# Mutating a minibinder against a DUF1826 protein

The target is a DUF1826 domain-containing protein from Sphingosinicellaceae, and the sequence shown may be just one domain of it.

Target sequence: MSALARVADVLFPPITHVAMGPTPDVLGASDDPAINLAVWQRRLARALTAAAGEVLRRGTGEIRLSVAAEQAAVALAEALVAAGWPPVPVLVADVAELAQHAAARMKSPLVDLRLEIITGDACRKFHADYVGLRLITSYAGPGSQWLSNADAAALADGVALERLELRQLLAGEVALFKGKLLTDSPIIHRSPPIAGSGQRRLVLVINPAQMDCC

Starting binder: MEKNMTNEELIKEIIKAYESIGDPNSSKAVVLKAFLKIIKKNGPKESPEFRQMLLSIYEYVKQ

Predicted structure:
Amino acid sequence: MSALARVADVLFPPITHVAMGPTPDVLGASDDPAINLAVWQRRLARALTAAAGEVLRRGTGEIRLSVAAEQAAVALAEALVAAGWPPVPVLVADVAELAQHAAARMKSPLVDLRLEIITGDACRKFHADYVGLRLITSYAGPGSQWLSNADAAALADGVALERLELRQLLAGEVALFKGKLLTDSPIIHRSPPIAGSGQRRLVLVINPAQMDCC
Amino acid sequence: MEKNMTNEELIKEIIKAYESIGDPNSSKAVVLKAFLKIIKKNGPKESPEFRQMLLSIYEYVKQ
Repeated sequence: MSALARVADVLFPPITHVAMGPTPDVLGASDDPAINLAVWQRRLARALTAAAGEVLRRGTGEIRLSVAAEQAAVALAEALVAAGWPPVPVLVADVAELAQHAAARMKSPLVDLRLEIITGDACRKFHADYVGLRLITSYAGPGSQWLSNADAAALADGVALERLELRQLLAGEVALFKGKLLTDSPIIHRSPPIAGSGQRRLVLVINPAQMDCC
Repeated sequence: MEKNMTNEELIKEIIKAYESIGDPNSSKAVVLKAFLKIIKKNGPKESPEFRQMLLSIYEYVKQ
């Protein structure tokens, strides 16, 4: 490690429990027990941004599906028509790709996906997910906010949020959040506050499908 | 820009685009097949929603 690299590490210490990278291969870091957040640092293609905008203009509410990942494209295309949302093939393709990534990481035969138009602050408190893994991305509007483990512990000890380093996912970034079922150190996060701003978000959440054990 | 194509003309162009794809497992082929199934299930509808679907798919194949 060079001397300049060590200076950067002293000034901006790396967050050792977070993996970030420019390709979807980074999502495999969720297999490492030391990692509770994996971020694929992607930017949305212009056509995908336009598709998200069309959904925000013409759609309402949410679409929920429980499907095998290889059926996600057909199921979402059908759900768009049934919900009266604009048919947006480039968005369907992207959701289907992310469903494949999610299913592979979650090792689940079915995934639950939710594509949601958000106008409020449904989850403004910092929290941990109960599920083992959650895939999340924003196709439009700001992404989830998150805290390092150190800052999450400080928040729990009563340190004011203004004294902590709040992190935020960018639109288009794809994150795998580890939750309580998979680790004792789940990633602490929240939805960004947008209530009253006039902003709308288009958010995809993919969870492992809940199987009835009884 | 969009021509004043009929729904029938749009469907024919979408089918042509799908048939020209060499790899049936490509993302574009998978998505087009999904929408062709919906066109078959819902056609022949004359609703504005059906036409908007055809136009959106046509724009996708032109990209």

The starting design is a helical minibinder of 63 residues, with no reliably predicted way of sitting on the target. All structures and binding outcomes here are in silico predictions, not measurements. Each mutant is made from, and compared with, the template: the best design so far, which at first is the starting design.

## S56→D

Q: What happens when S56, in the binder's helix 3, becomes an aspartate?

A: Computed binding is about unchanged. The template has no settled position in which to read the serine's contacts, while in the mutant D56 forms a salt bridge with target R58. A carboxylate is a natural partner for arginine, but this pairing brings no clear gain, and the template stays.

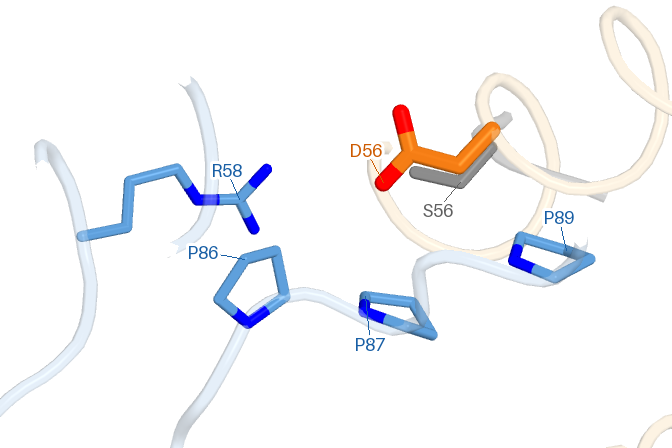
S56→D near target R58, P87 and P89, with the old side chain in gray, the new one in orange and target residues in blue. Only one of the repeated predictions is pictured each time, with dashes for its possible hydrogen bonds; the text goes by what most predictions agree on, which may be fewer bonds.

## A34→L, F35→I, K41→L and Q63→H

Q: How does the binder fare with three aliphatic replacements in helix 2 and a histidine at its C-terminus?

A: The combination is computed to be unfavorable. Neither template nor mutant docks convincingly, so contacts cannot explain the loss. Leucine and isoleucine offer hydrophobic surface, but that helps only if it meets a matching patch. No one mutation can be blamed, and all are dropped.

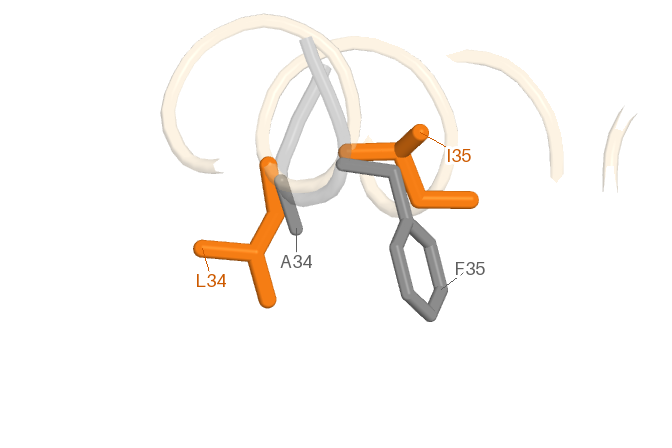
F35→I and A34→L, with the old binder laid onto the new pose and no target residue near enough to draw.

## V31→A, A34→R, I57→N and Q63→V

Q: What follows from trimming V31, putting a charge at 34, making 57 polar and ending the binder with valine?

A: Computed binding goes down, and the template is retained. The binder's placement remains uncertain. Removing hydrophobic bulk at 31 and 57 could weaken either the fold or an interface, but these effects cannot be separated from the other changes.

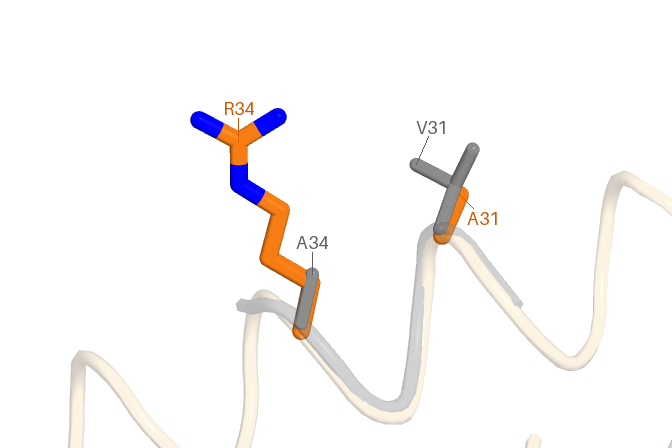
A34→R and V31→A, with the old binder superimposed on the new pose and no target residue within drawing range.

## Y60→E

Q: Can an acid stand in for the tyrosine near the end of the binder's helix 3?

A: This swap is computed to be unfavorable. A broad aromatic ring gives way to a flexible, charged side chain, so lost packing surface is a plausible cause. That is only an inference, since neither design has a dependable pose. Y60 stays.

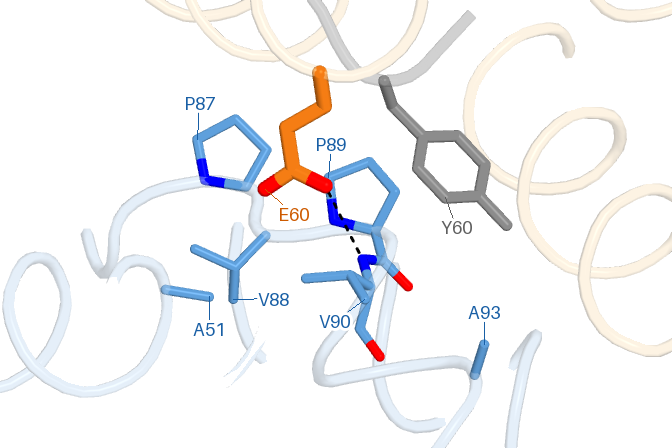
Y60→E beside target P87, V88, P89 and V90.

## A34→N

Q: What does asparagine do on its own at binder position 34?

A: It sends computed binding down. Again there are no trustworthy contacts to compare, but this time the loss belongs to a single position. Asparagine is larger than alanine and less suited to a helix. Together with the leucine and arginine mutants, it suggests a preference for a small residue here, and A34 is kept.

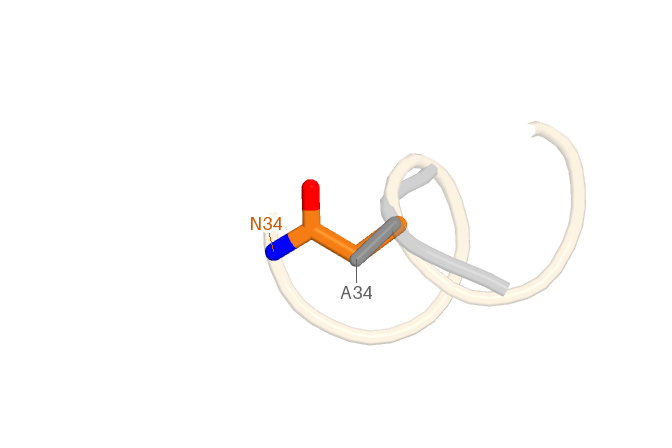
A34→N, with the old binder overlaid on the new pose and no target residue close enough to show.

## F35→Y

Q: What comes of adding a hydroxyl to the ring of F35, in the binder's helix 2?

A: The mutation is computed to be favorable. Where the phenylalanine design has no defined seat, the mutant settles with Y35 against target A77 and P89. An aromatic ring suits the nonpolar surfaces of alanine and proline. Phenylalanine has that ring too, however, and no hydrogen bond to the target appears, so the contacts leave the hydroxyl's advantage unexplained. This mutant becomes the template.

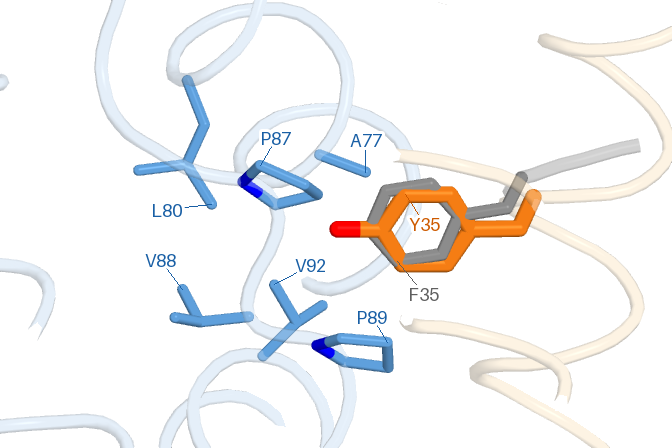
F35→Y among target A77, L80, P89 and V92.

## I38→W

Q: How does the binder respond to tryptophan at 38, one helical turn past Y35?

A: Computed binding goes down sharply. In the template, I38 rests on target A77 and E78, whereas the mutant can no longer be placed with confidence. The likely reason is that the bulky indole does not fit where binder helix 2 lies close against the target's helix. I38 is retained.

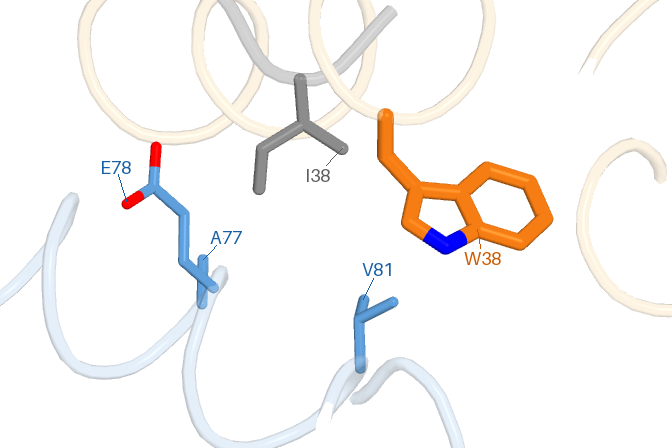
I38→W next to target A77, E78 and V81.

## Y35→V and K37→F

Q: What if the binder gives up its ring at 35 and gains one at 37?

A: The pair is computed to be strongly unfavorable. In the template, Y35 lies on target A77 and P89, and K37 just grazes target V74; the mutant has no reliable pose. Valine probably cannot span the surface that tyrosine covers, although F37 may share the blame. Neither mutation is carried forward.

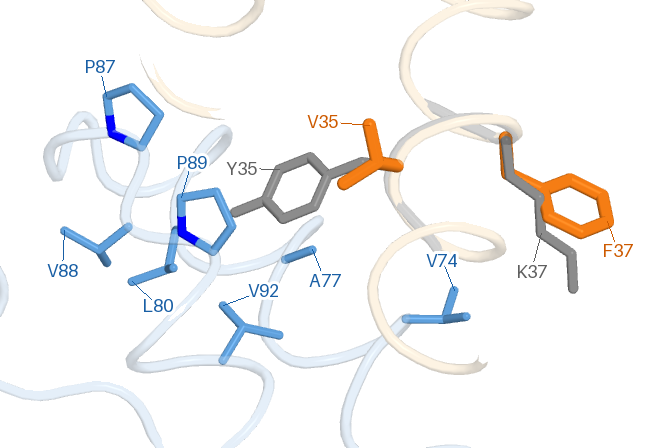
Y35→V and K37→F, with the mutant laid onto the earlier design's pose near target V74, A77, P89 and V92.

## Q52→E

Q: What is the effect of turning the amide of binder Q52, in helix 3, into an acid?

A: Computed binding goes up by a large margin. Q52 only brushes target P87, but E52 packs against that proline and forms a salt bridge with target R58. Binder S56 also gains contact with target P89.

Glutamine and glutamate are nearly the same size, so charge is the probable cause, perhaps drawing helix 3 into closer register. D56 pairs with the same arginine in the starting background without benefit, which suggests that position and context matter too. The E52 mutant is the new template.

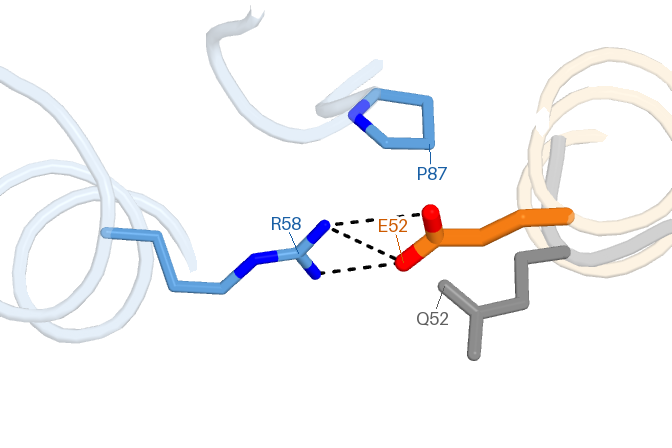
Q52→E with target R58 and P87.

## V30→L, A34→F, K37→Y and E52→N

Q: How do three bulkier residues in binder helix 2 combine with a neutral asparagine at 52?

A: Together they are computed to be very unfavorable. In the template, A34 fits against target A73 and V74, binder V30 and K37 lightly touch those two residues respectively, and E52 engages target R58 and P87. The mutant loses any well-defined placement. Phenylalanine may crowd the spot that alanine fills, and asparagine cannot make a salt bridge, but the contributions cannot be disentangled. The template stands.

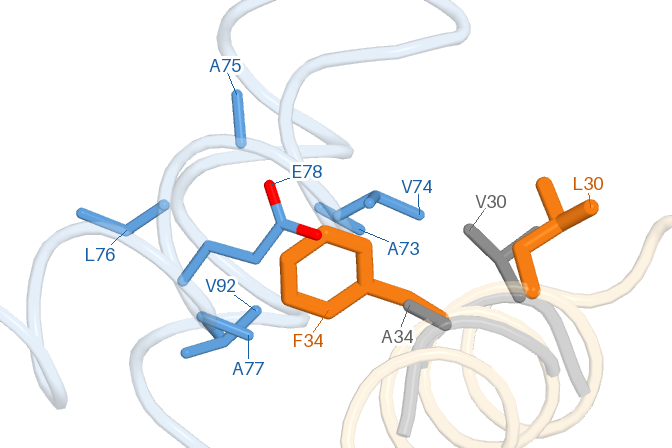
A34→F and V30→L, with the mutant superimposed on the earlier design's pose beside target A73, V74 and A77.

## K41→L and M53→V

Q: What results from leucine at binder position 41 and valine at 53?

A: A steep fall in computed binding. K41 forms a salt bridge with target E78, while L41 scarcely reaches that residue. At 53, valine still leans on target P87, as methionine does. The lost charge pair is the more visible explanation, though the shorter side chain at 53 could also cost something. Both mutations are set aside.

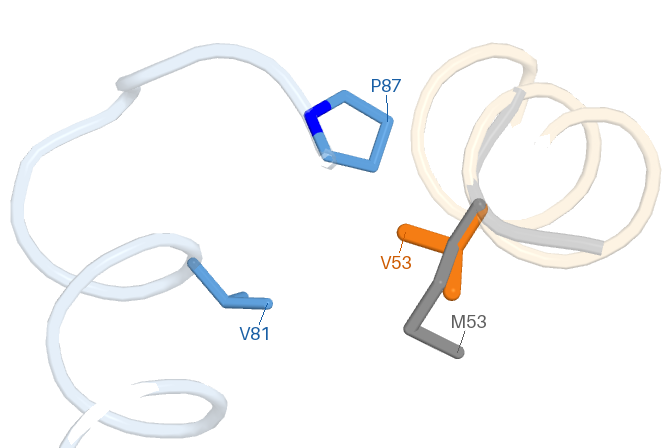
M53→V near target V81 and P87.

## K37→E and Q63→M

Q: What happens when the charge at binder position 37 is reversed and the terminal glutamine becomes methionine?

A: Computed binding goes up. Position 37 only skims target V74, whether lysine or glutamate. At the terminus, Q63's faint contact with target A47 turns into real packing with M63. A flexible, nonpolar side chain suits an alanine surface, which may account for the gain, but the charge reversal could matter as well. Both mutations enter the template.

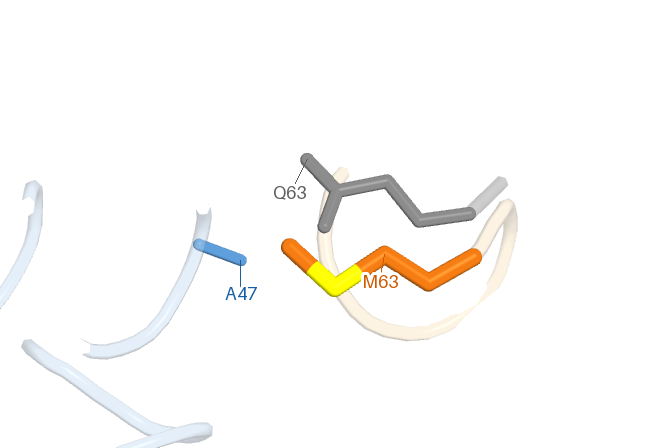
Q63→M beside target A47.

## I38→V, E49→Q, M53→I and I57→T

Q: How does the binder fare with a smaller residue at 38 and three replacements along helix 3?

A: The set is computed to be favorable. E49 has no lasting contact with the target, whereas Q49 makes a hydrogen bond to the backbone of target V81. Unlike a carboxylate, an amide can donate such a bond.

V38 keeps isoleucine's contacts with target A77 and E78, and I53 keeps methionine's with target P87. Position 57 remains at the fringe of target P89, while binder Y35 now also reaches target V92. The new hydrogen bond and a snugger fit are both plausible causes, but no mutation is tested alone. All four pass into the template.

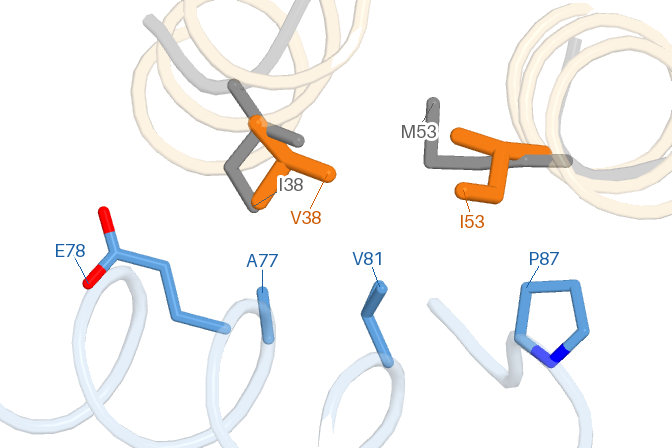
I38→V and M53→I with target A77, E78, V81 and P87.

## E37→D and S56→A

Q: What does it do to shorten the binder's acid at 37 and remove its hydroxyl at 56?

A: The pair is computed to be roughly neutral. E37, which in the current template packs on target V74, gives way to an aspartate that hardly touches it. A56 keeps serine's contact with target P87 and adds target P89. A small loss and a small gain may cancel, or neither may matter much. The template is unchanged.

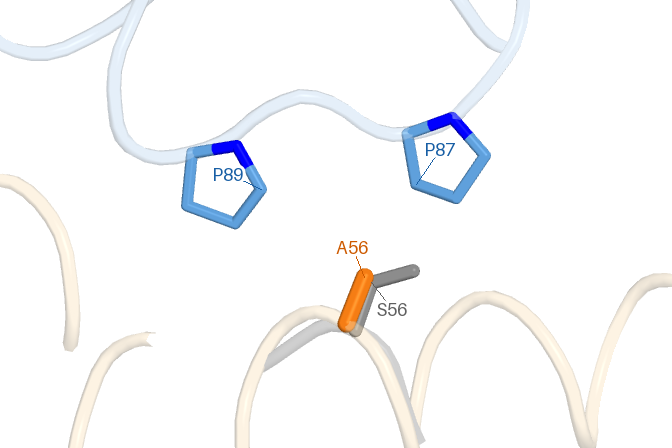
S56→A next to target P87 and P89.

## E2→P

Q: Does proline in the binder's N-terminal loop alter the prediction?

A: Computed binding stays about level. Neither E2 nor P2 makes steady contact with the target, and a loop can often accept proline's constrained backbone. The template keeps E2.

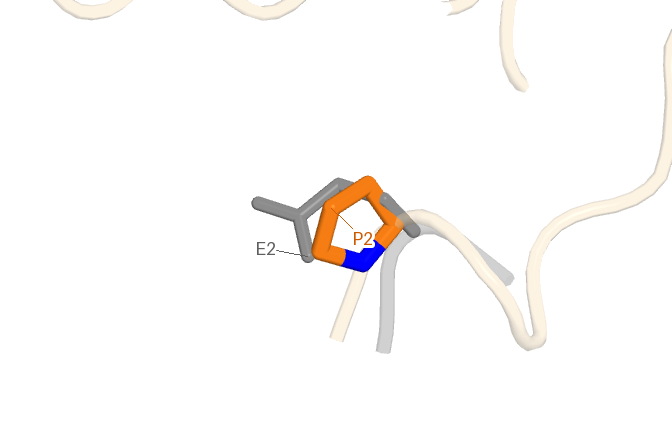
E2→P, with no target residue near enough to be drawn.

## The resulting design

The best design overall carries F35→Y, K37→E, I38→V, E49→Q, Q52→E, M53→I, I57→T and Q63→M. Its computed binding is far above that of the starting design, and its interface is confidently predicted.

Final binder: MEKNMTNEELIKEIIKAYESIGDPNSSKAVVLKAYLEVIKKNGPKESPQFREILLSTYEYVKM

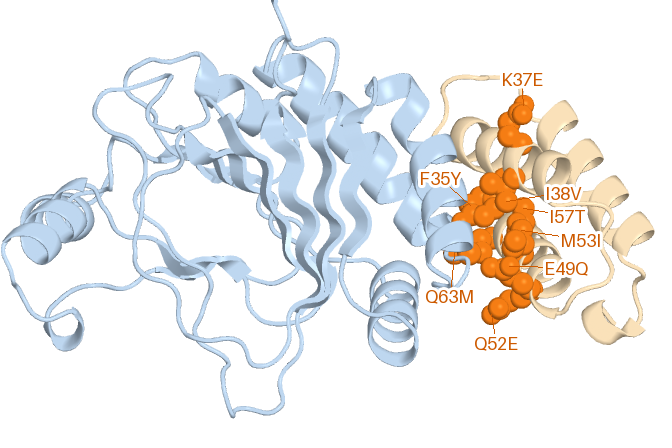
The whole final complex, with the target in pale blue, the binder in pale orange and side chains that differ from the start as orange spheres.

## What the predictions favor

This target offers a largely nonpolar patch with charged residues alongside. In binder helix 2, the predictions favor tyrosine at 35, lying across target A77, P89 and V92, with compact residues around it. Binder V31 meets target P89, V92 and A93, binder A34 meets target A73 and V74, and valine or isoleucine at 38 meets target A77 and E78. Binder E37 rests on target V74. Lysine appears preferable at 41, facing target E78, although the final model shows packing there rather than a salt bridge.

In helix 3, the clearest preference is for glutamate at 52, paired with target R58. Binder I53 and a small residue at 56 cover target P87, and binder Y60 lies on target P89 and V90. Glutamine at 49, bonded to the target's V81 backbone, and methionine at 63, now against target V90, are supported only as parts of combined mutants.

The predictions argue against tryptophan at binder position 38, asparagine at 34 and glutamate at 60. With less certainty, since the mutations come in groups, they also discourage bulky residues at 34, aromatic rings at 37, and giving up the ring at 35 or the charges at 41 and 52.